Substitutions in a minibinder against a bacterial B12-binding domain

An aspartate marks one edge of this binding site, a negative charge in the loop just ahead of a largely hydrophobic helix. Beside that helix lie short strands and loops rich in small residues. The target is a bacterial B12-binding domain-containing protein, possibly just one domain of it, and the binder is a 73-residue minibinder. All structures and changes in binding described here come from computational prediction, and none has been measured.

Target sequence: MAHSSRAVLQGRVLIGTVRGDIHDIGKTLVSILLSANGFQVDDLGVDVSVERFVEEAAAVDADLVCASALLSTTMGDQRKLVAEVRNAGLKAKVLVGGTPVSLAWAREIGADGFAENAVAAVAAAQSALRC

Starting binder sequence: QNQEEEKVRLLARGLVAIVKILKKKGDDEGIRRVIRAFRKHMEKNYPEYADEFDRLVERALNGGEDPEELLKF

A model of the two together, with the target as the first chain:
Amino acid sequence: MAHSSRAVLQGRVLIGTVRGDIHDIGKTLVSILLSANGFQVDDLGVDVSVERFVEEAAAVDADLVCASALLSTTMGDQRKLVAEVRNAGLKAKVLVGGTPVSLAWAREIGADGFAENAVAAVAAAQSALRC
Amino acid sequence: QNQEEEKVRLLARGLVAIVKILKKKGDDEGIRRVIRAFRKHMEKNYPEYADEFDRLVERALNGGEDPEELLKF
């Protein structure tokens, strides 16, 4: 049954760093790793507003939205993103990460997944989409 | 240009960190996929740095720094 019965696309991922945050190396590593593992990744870059995350996720019919926050002062947009993805009725699951982001925070805001680092993000993305 | 060169250096260190982790897991196919994906990314986004990227990866493999902090997103 070979490669054609594998998911041709493990999922469509939209990734970015939240508004007010310009760090992009970790996000880029995640993007490349997800691509290497069969995900189609659209990278919005840095300083991405919640409104733009939601609009782009709708436009590409994303399966997963990954939001990185590298500052404790910018993490609040991850909470807003989870809420707005749900309010928009999107199918997308929300995965969160970044240095100040913890499993406890991800659970508090109702995110569908958490990854401590770029290597863990692949398994987190796969897990989020199974549920 | 200087920002791009620094990003390429950090990406090379990130690749090395990922390869070390995958090597511990014995995931040789994962290593090949990741290297291919990084090279594709470099060709698309930083084509003028492709040869330099290969040298940076080799240097980082021999370097003493632990790039694991770069893996947090």

In the starting model, the binder's first helix runs along the target from Asp24 and Ile25 toward Leu33 and Val119. Its second helix covers target Leu29, Ile32, Leu33 and Ala36. In the binder's closing loop, Leu71 forms a backbone hydrogen bond with target Ala118, and Phe73 reaches between the target's helix and strands. Substitutions always refer to the binder. Each candidate is built on and compared with the reference, meaning the best design so far, which is initially the starting sequence.

Candidate 1. K7M replaces a lysine in the binder's first helix that forms a salt bridge with target Asp24 and rests against Ile25. Predicted binding is reduced, and the reference stands. Met7 only grazes those target residues, although binder Leu11 picks up a contact with Ile25. Methionine has a similar length but no charge, and may be a poor match for the polar surroundings of the aspartate. This result alone cannot show whether the salt bridge itself is needed.

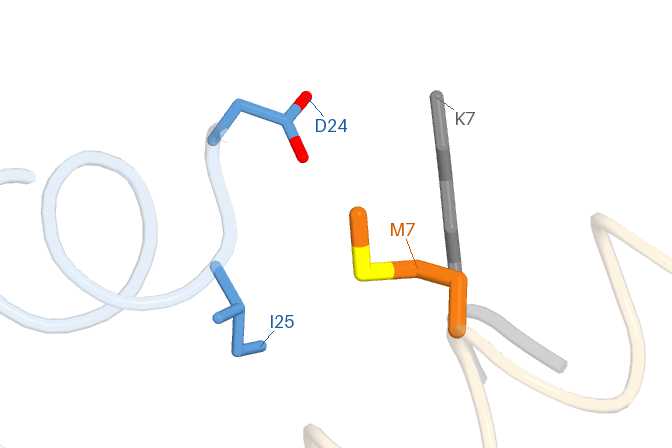
K7M beside target Asp24 and Ile25, with the old side chain in gray, the new one in orange and target residues in blue. Only one of the repeated predictions is pictured each time, with dashes for its possible hydrogen bonds; the text follows the consensus of the predictions, so the two can differ.

Candidate 2. L10F puts an aromatic ring in place of a first-helix leucine that lies against target Ile25. The calculation strongly disfavors it, so Leu10 stays. Phe10 touches target Ile25 and Leu29, and binder Leu11 also reaches Ile25. Farther away, however, binder Phe73 loses its backbone hydrogen bond to target Ser68 and its packing with Ser68 and Ala115. The larger ring probably shifts the binder enough to unseat its terminal residue, at a cost the local gains cannot repay.

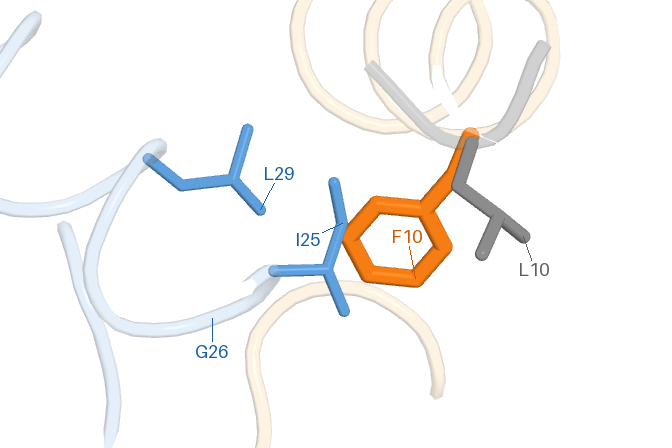
L10F with target Ile25, Gly26 and Leu29.

Candidate 3. F73W enlarges the binder's last residue, which sits in a pocket lined by target Gly26, Val30, Ser68, Val96, Gly97, Ala115 and Ala121 and makes a backbone hydrogen bond to Ser68. Predicted binding is improved, and this candidate becomes the reference. Trp73 keeps those interactions except the one with Ala121, and extends to target Cys66, Ala67, Leu95 and Asn117. It also hydrogen-bonds to the backbone of Ala115. The small residues lining the pocket appear to leave room for an indole, which offers both a broader face and an NH donor that phenylalanine lacks.

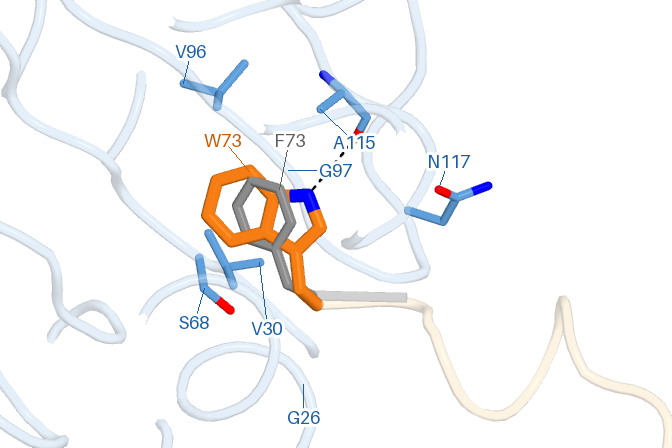
F73W among target Gly26, Val30, Ser68, Val96, Gly97, Ala115 and Asn117.

Candidate 4. F38H changes a phenylalanine in the binder's second helix that covers target Leu29 and Ile32. Predicted binding is much weaker, and the substitution is dropped. His38 retains Ile32 but loses Leu29, while binder Leu11 gains a contact with target Ile25. A likely explanation is that imidazole brings polar nitrogens to a greasy patch with no partner for them, and nothing else steps in to cover Leu29.

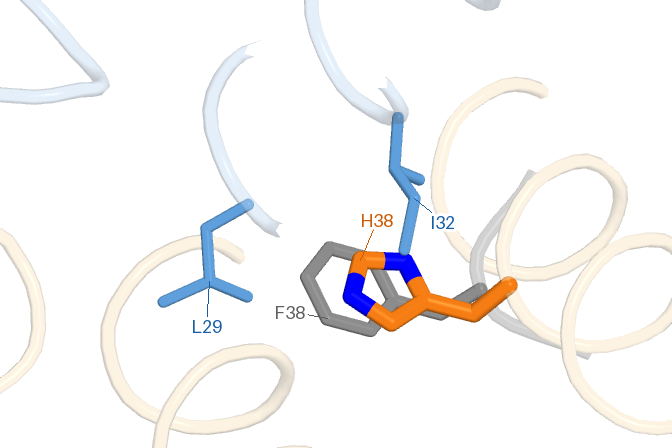
F38H next to target Leu29 and Ile32.

Candidate 5. E69D/W73F shortens an acidic loop residue that has no persistent target contact and returns the pocket tryptophan to phenylalanine. The pair is heavily disfavored by the calculation, leaving the reference as it is. Asp69 likewise stays clear of the target, and binder Arg33 gains packing with target Ala36. Phe73 keeps the bond to target Ser68 but gives up Cys66, Ala67, Leu95, Asn117 and Ala115, including the hydrogen bond to the last. This agrees with candidate 3, although some of the predicted loss could come from E69D.

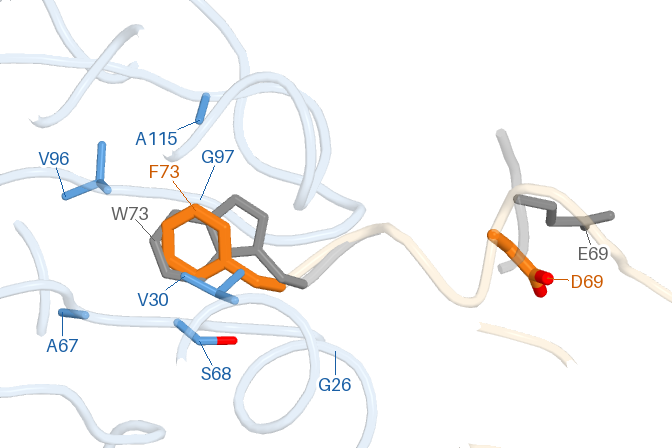
W73F and E69D, shown with target Gly26, Val30, Ala67, Ser68, Val96, Gly97 and Ala115.

Candidate 6. K7T puts a short polar side chain where the binder's lysine pairs with target Asp24 and leans on Ile25. Predicted binding is essentially unchanged, and Lys7 is retained. Thr7 makes no salt bridge and only brushes Ile25. The charge pair therefore seems dispensable, and its loss cannot by itself explain candidate 1. This position may simply accept polar side chains more readily than a long nonpolar one.

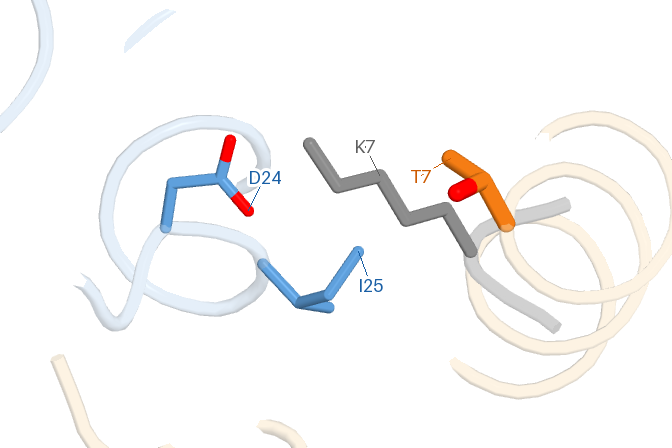
K7T near target Asp24 and Ile25.

Candidate 7. L11N exchanges a first-helix leucine that contacts target Thr28 for an amide of similar size. Predicted binding falls sharply, and the reference keeps its leucine. Asn11 is near target Ile25, Thr28, Leu29 and Ile32 but makes only glancing contact with them, and binder Lys7 loses its packing with Ile25. These surroundings are mostly hydrocarbon, so the amide probably gives up contact with water and gets little in return.

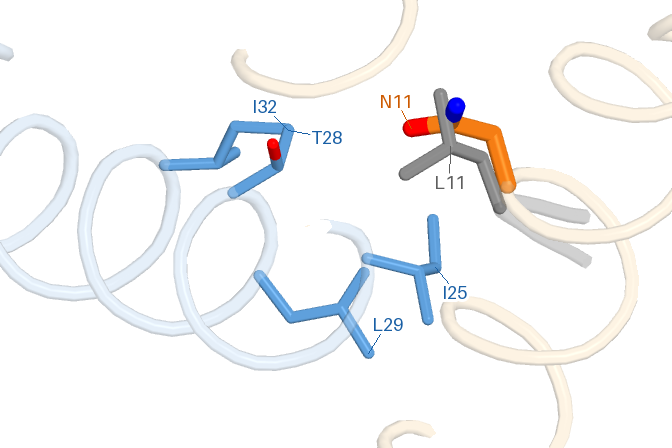
L11N facing target Ile25, Thr28, Leu29 and Ile32.

Candidate 8. H41F replaces a histidine in the binder's second helix that rests on target Ile32. The calculation shows no real preference, so His41 remains. Phe41 keeps Ile32 and adds target Thr28. Either ring seems adequate here, and the extra contact brings no clear predicted benefit.

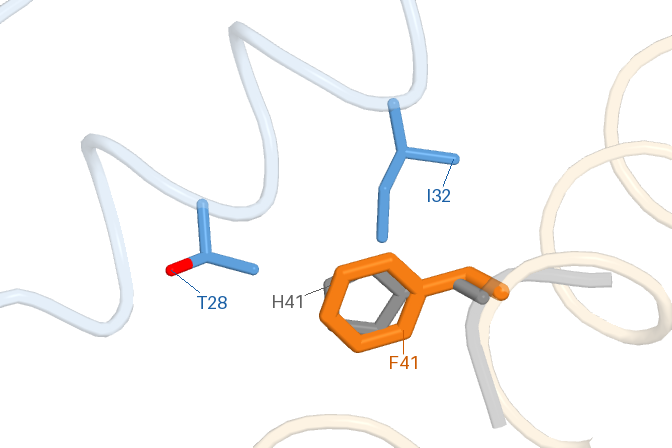
H41F alongside target Thr28 and Ile32.

Candidate 9. G14M/F38L adds a long side chain at a first-helix glycine that just skims target Leu29, and trims the phenylalanine lying over Leu29 and Ile32. This combination is strongly disfavored by the calculation and is set aside. The model cannot place the binder reliably, so there are no trustworthy new contacts to read. Methionine might crowd a close approach between helices that glycine allows, but the effects of the two substitutions cannot be separated.

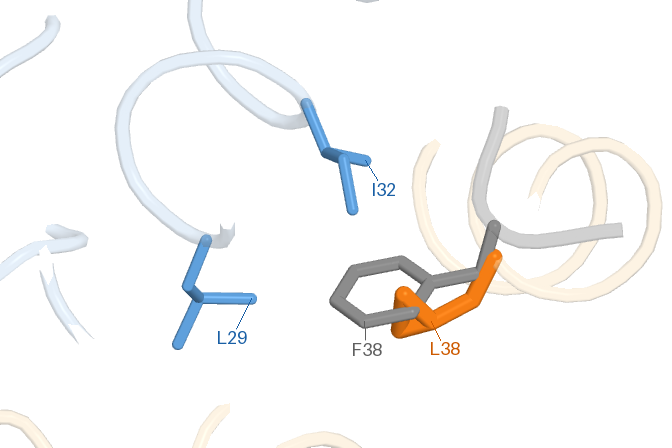
F38L with target Leu29 and Ile32.

Candidate 10. W73M swaps the indole that fills the target pocket, hydrogen-bonded to the Ala115 backbone, for a flexible thioether. Predicted binding is greatly reduced, and Trp73 stays. Met73 holds no lasting contact with the target, and even the backbone bond to Ser68 disappears. Hydrophobicity alone seems insufficient for this pocket, which probably needs a broad, rigid ring to hold the end of the chain in place.

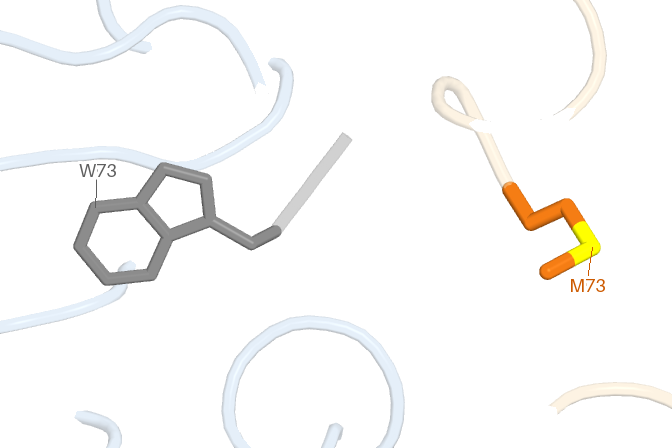
W73M, with the old binder laid onto the new pose and no target residue close enough to be drawn.

Candidate 11. K7P/L11V alters two first-helix residues, the lysine that meets target Asp24 and Ile25 and the leucine against Thr28. Predicted binding is far weaker, and neither substitution is kept. Pro7 only skims Ile25, while Val11 makes faint contact with Ile25 and Leu29. Proline lacks the backbone NH used in helical hydrogen bonding, and valine is shorter than leucine and less suited to helices. Either could loosen this stretch, though candidate 6 suggests the missing salt bridge is not the main cause.

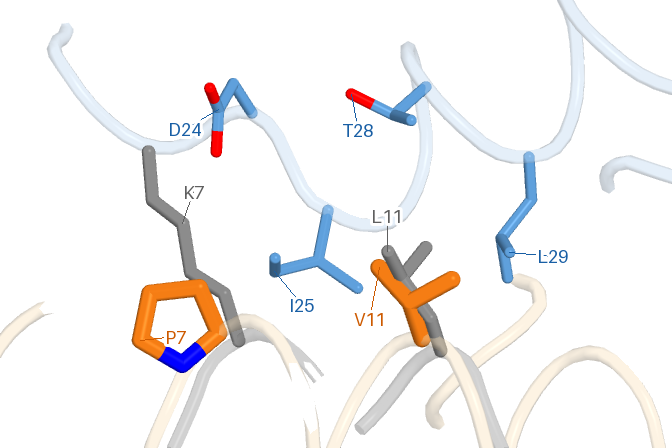
K7P and L11V with target Asp24, Ile25, Thr28 and Leu29.

Candidate 12. L10V/L70F shortens the binder leucine on target Ile25 and enlarges a loop leucine that lightly touches target Leu29. The calculation disfavors the pair by a wide margin, and the reference holds. Val10 still meets Ile25, Phe70 remains only marginally in touch with Leu29, and binder Leu71 gains target Val119. These contacts do not explain the outcome, nor show which substitution is responsible.

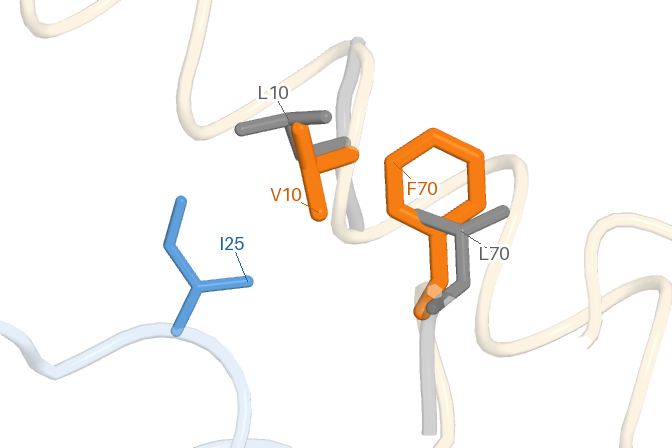
L10V and L70F, with target Ile25 drawn.

Candidate 13. P67F replaces a proline in the binder's closing loop that has no consistent contact with the target. Predicted binding is stronger, making this the new reference, with both Phe67 and Trp73. Phe67 does not settle against the target either. Elsewhere, binder Leu11 trades target Thr28 for Ile25, Lys7 loses its packing with Ile25, and Arg33 loses its hydrogen bond to the Ala36 backbone. The contacts offer no clear reason for the gain. An indirect effect on the shape of the loop leading to Trp73 is possible but untested.

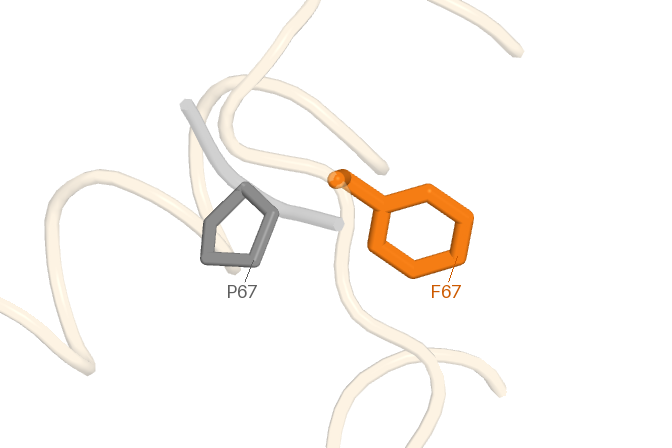
P67F, shown by laying the old binder onto the new pose, with no target residue near enough to be drawn.

Candidate 14. R33K changes a second-helix arginine that, in the current reference, hydrogen-bonds to target Asn37. Predicted binding stays about the same, and Arg33 is kept. Lys33 preserves the positive charge but loses that bond and only grazes target Ala36. The bond probably contributes little, perhaps because water competes well for polar groups at the edge of an interface.

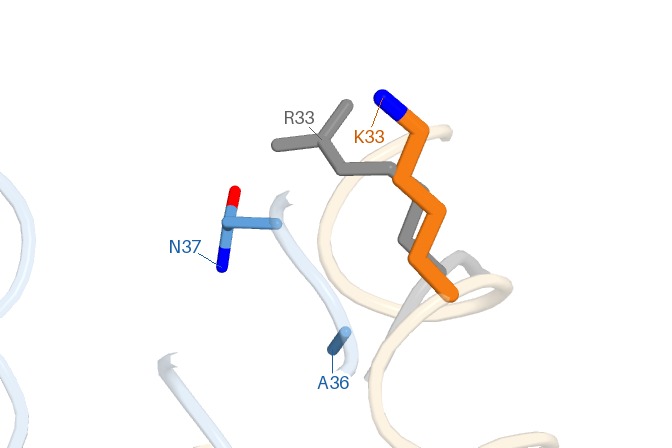
R33K near target Ala36 and Asn37.

Candidate 15. L11T/W73L replaces the binder leucine now resting on target Ile25 and the tryptophan in the pocket. A large drop in predicted binding follows, so the reference is unchanged. Thr11 makes only slight contact with target Ile25 and Leu29. Leu73 reaches target Val30, Gly97, Ala115 and Asn117, but loses the strand contacts and the hydrogen bonds to Ser68 and Ala115. Binder Arg33 regains its bond to the target's Ala36 backbone. An underfilled pocket and a more polar position 11 both fit earlier results, but their shares of the loss are unknown.

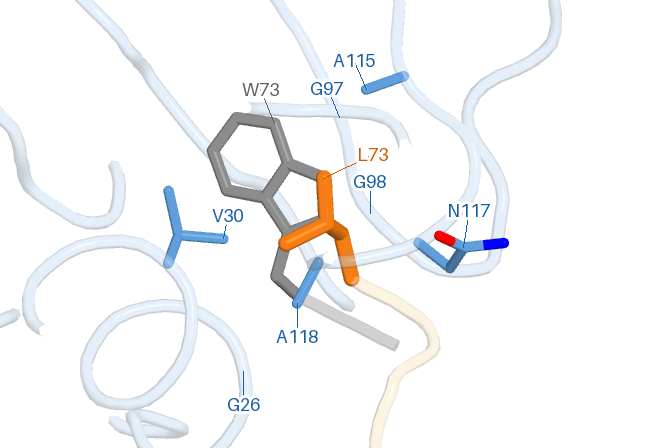
W73L among target Gly26, Val30, Gly97, Gly98, Ala115, Asn117 and Ala118.

Candidate 16. L22F/F38A enlarges a first-helix leucine with no regular target contact and cuts the phenylalanine over target Leu29 and Ile32 down to alanine. The pair is favored by the calculation and is carried forward as the reference. Phe22 reaches target Leu33, while Ala38 keeps Ile32 and loses Leu29. Binder Leu11 now adds target Thr28 and Leu29, and Lys7 again lies against Ile25. Redistributing bulk may let the binder's helices settle differently, with Leu11 covering the surface that Phe38 vacates. Unlike His38, alanine also brings no polar group to this patch. Neither substitution is tested alone, so the credit belongs to the pair.

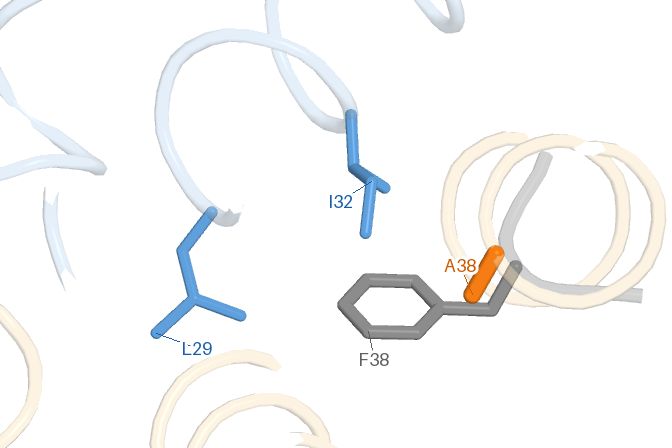
F38A beside target Leu29 and Ile32.

Candidate 17. K72L removes the charge from a binder loop lysine that lightly touches target Gly26, Thr99 and Glu116. Predicted binding is effectively unchanged, and Lys72 stays. Leu72 brushes the same residues just as loosely. Despite the nearby glutamate, this side chain seems too weakly engaged for its chemistry to matter much.

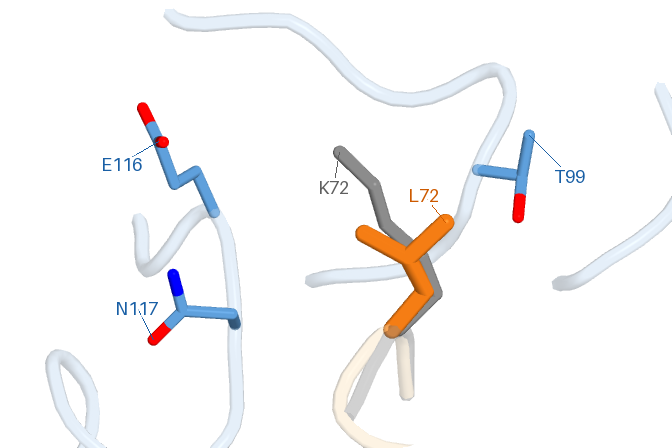
K72L with target Thr99, Glu116 and Asn117.

The best design overall is candidate 16, which carries L22F/F38A/P67F/F73W relative to the start. Its predicted binding is much stronger than that of the starting design, and its interface is modelled with confidence.

Final binder sequence: QNQEEEKVRLLARGLVAIVKIFKKKGDDEGIRRVIRAARKHMEKNYPEYADEFDRLVERALNGGEDFEELLKW

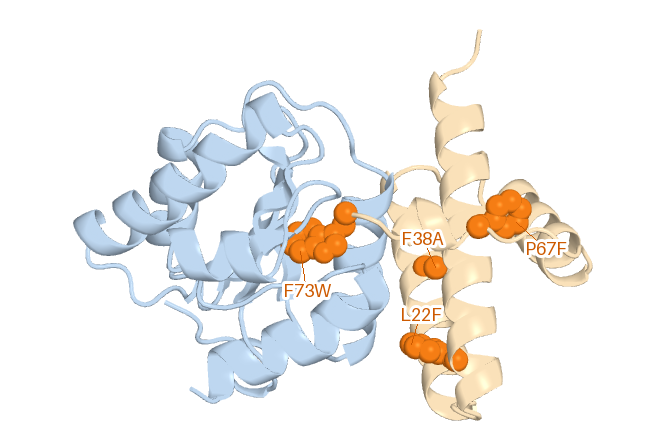
The whole final complex, with the target in pale blue, the binder in pale orange and the side chains that differ from the start as orange spheres.

Above all, the predictions favor tryptophan at binder position 73, filling the pocket between target Gly26, Val30 and the strands and hydrogen-bonding to the Ala115 backbone. Phenylalanine is less favored there, methionine is strongly disfavored, and leucine fares poorly in the one pairing tried. The binder's own backbone also anchors this loop, at target Ser68 and Ala118.

Along the target helix from Ile25 to Leu33, the predictions favor well-fitted nonpolar side chains. Leucine is preferred at binder positions 10 and 11, and Phe22 with Ala38 is favored as a pair. Ile18, Ile21, Val34 and Ala37 complete the modelled hydrophobic surface but are never varied. Phe67 is also favored, without a direct contact to explain it.

The calculation is more permissive at binder positions 33, 41 and 72, and position 7 accepts threonine as well as lysine, though methionine is disfavored. The clearest predicted penalties to avoid are a poorly filled pocket, polar side chains such as Asn11 or His38 against the hydrophobic helix, and a bulky ring at position 10 that appears to disturb the terminal anchor.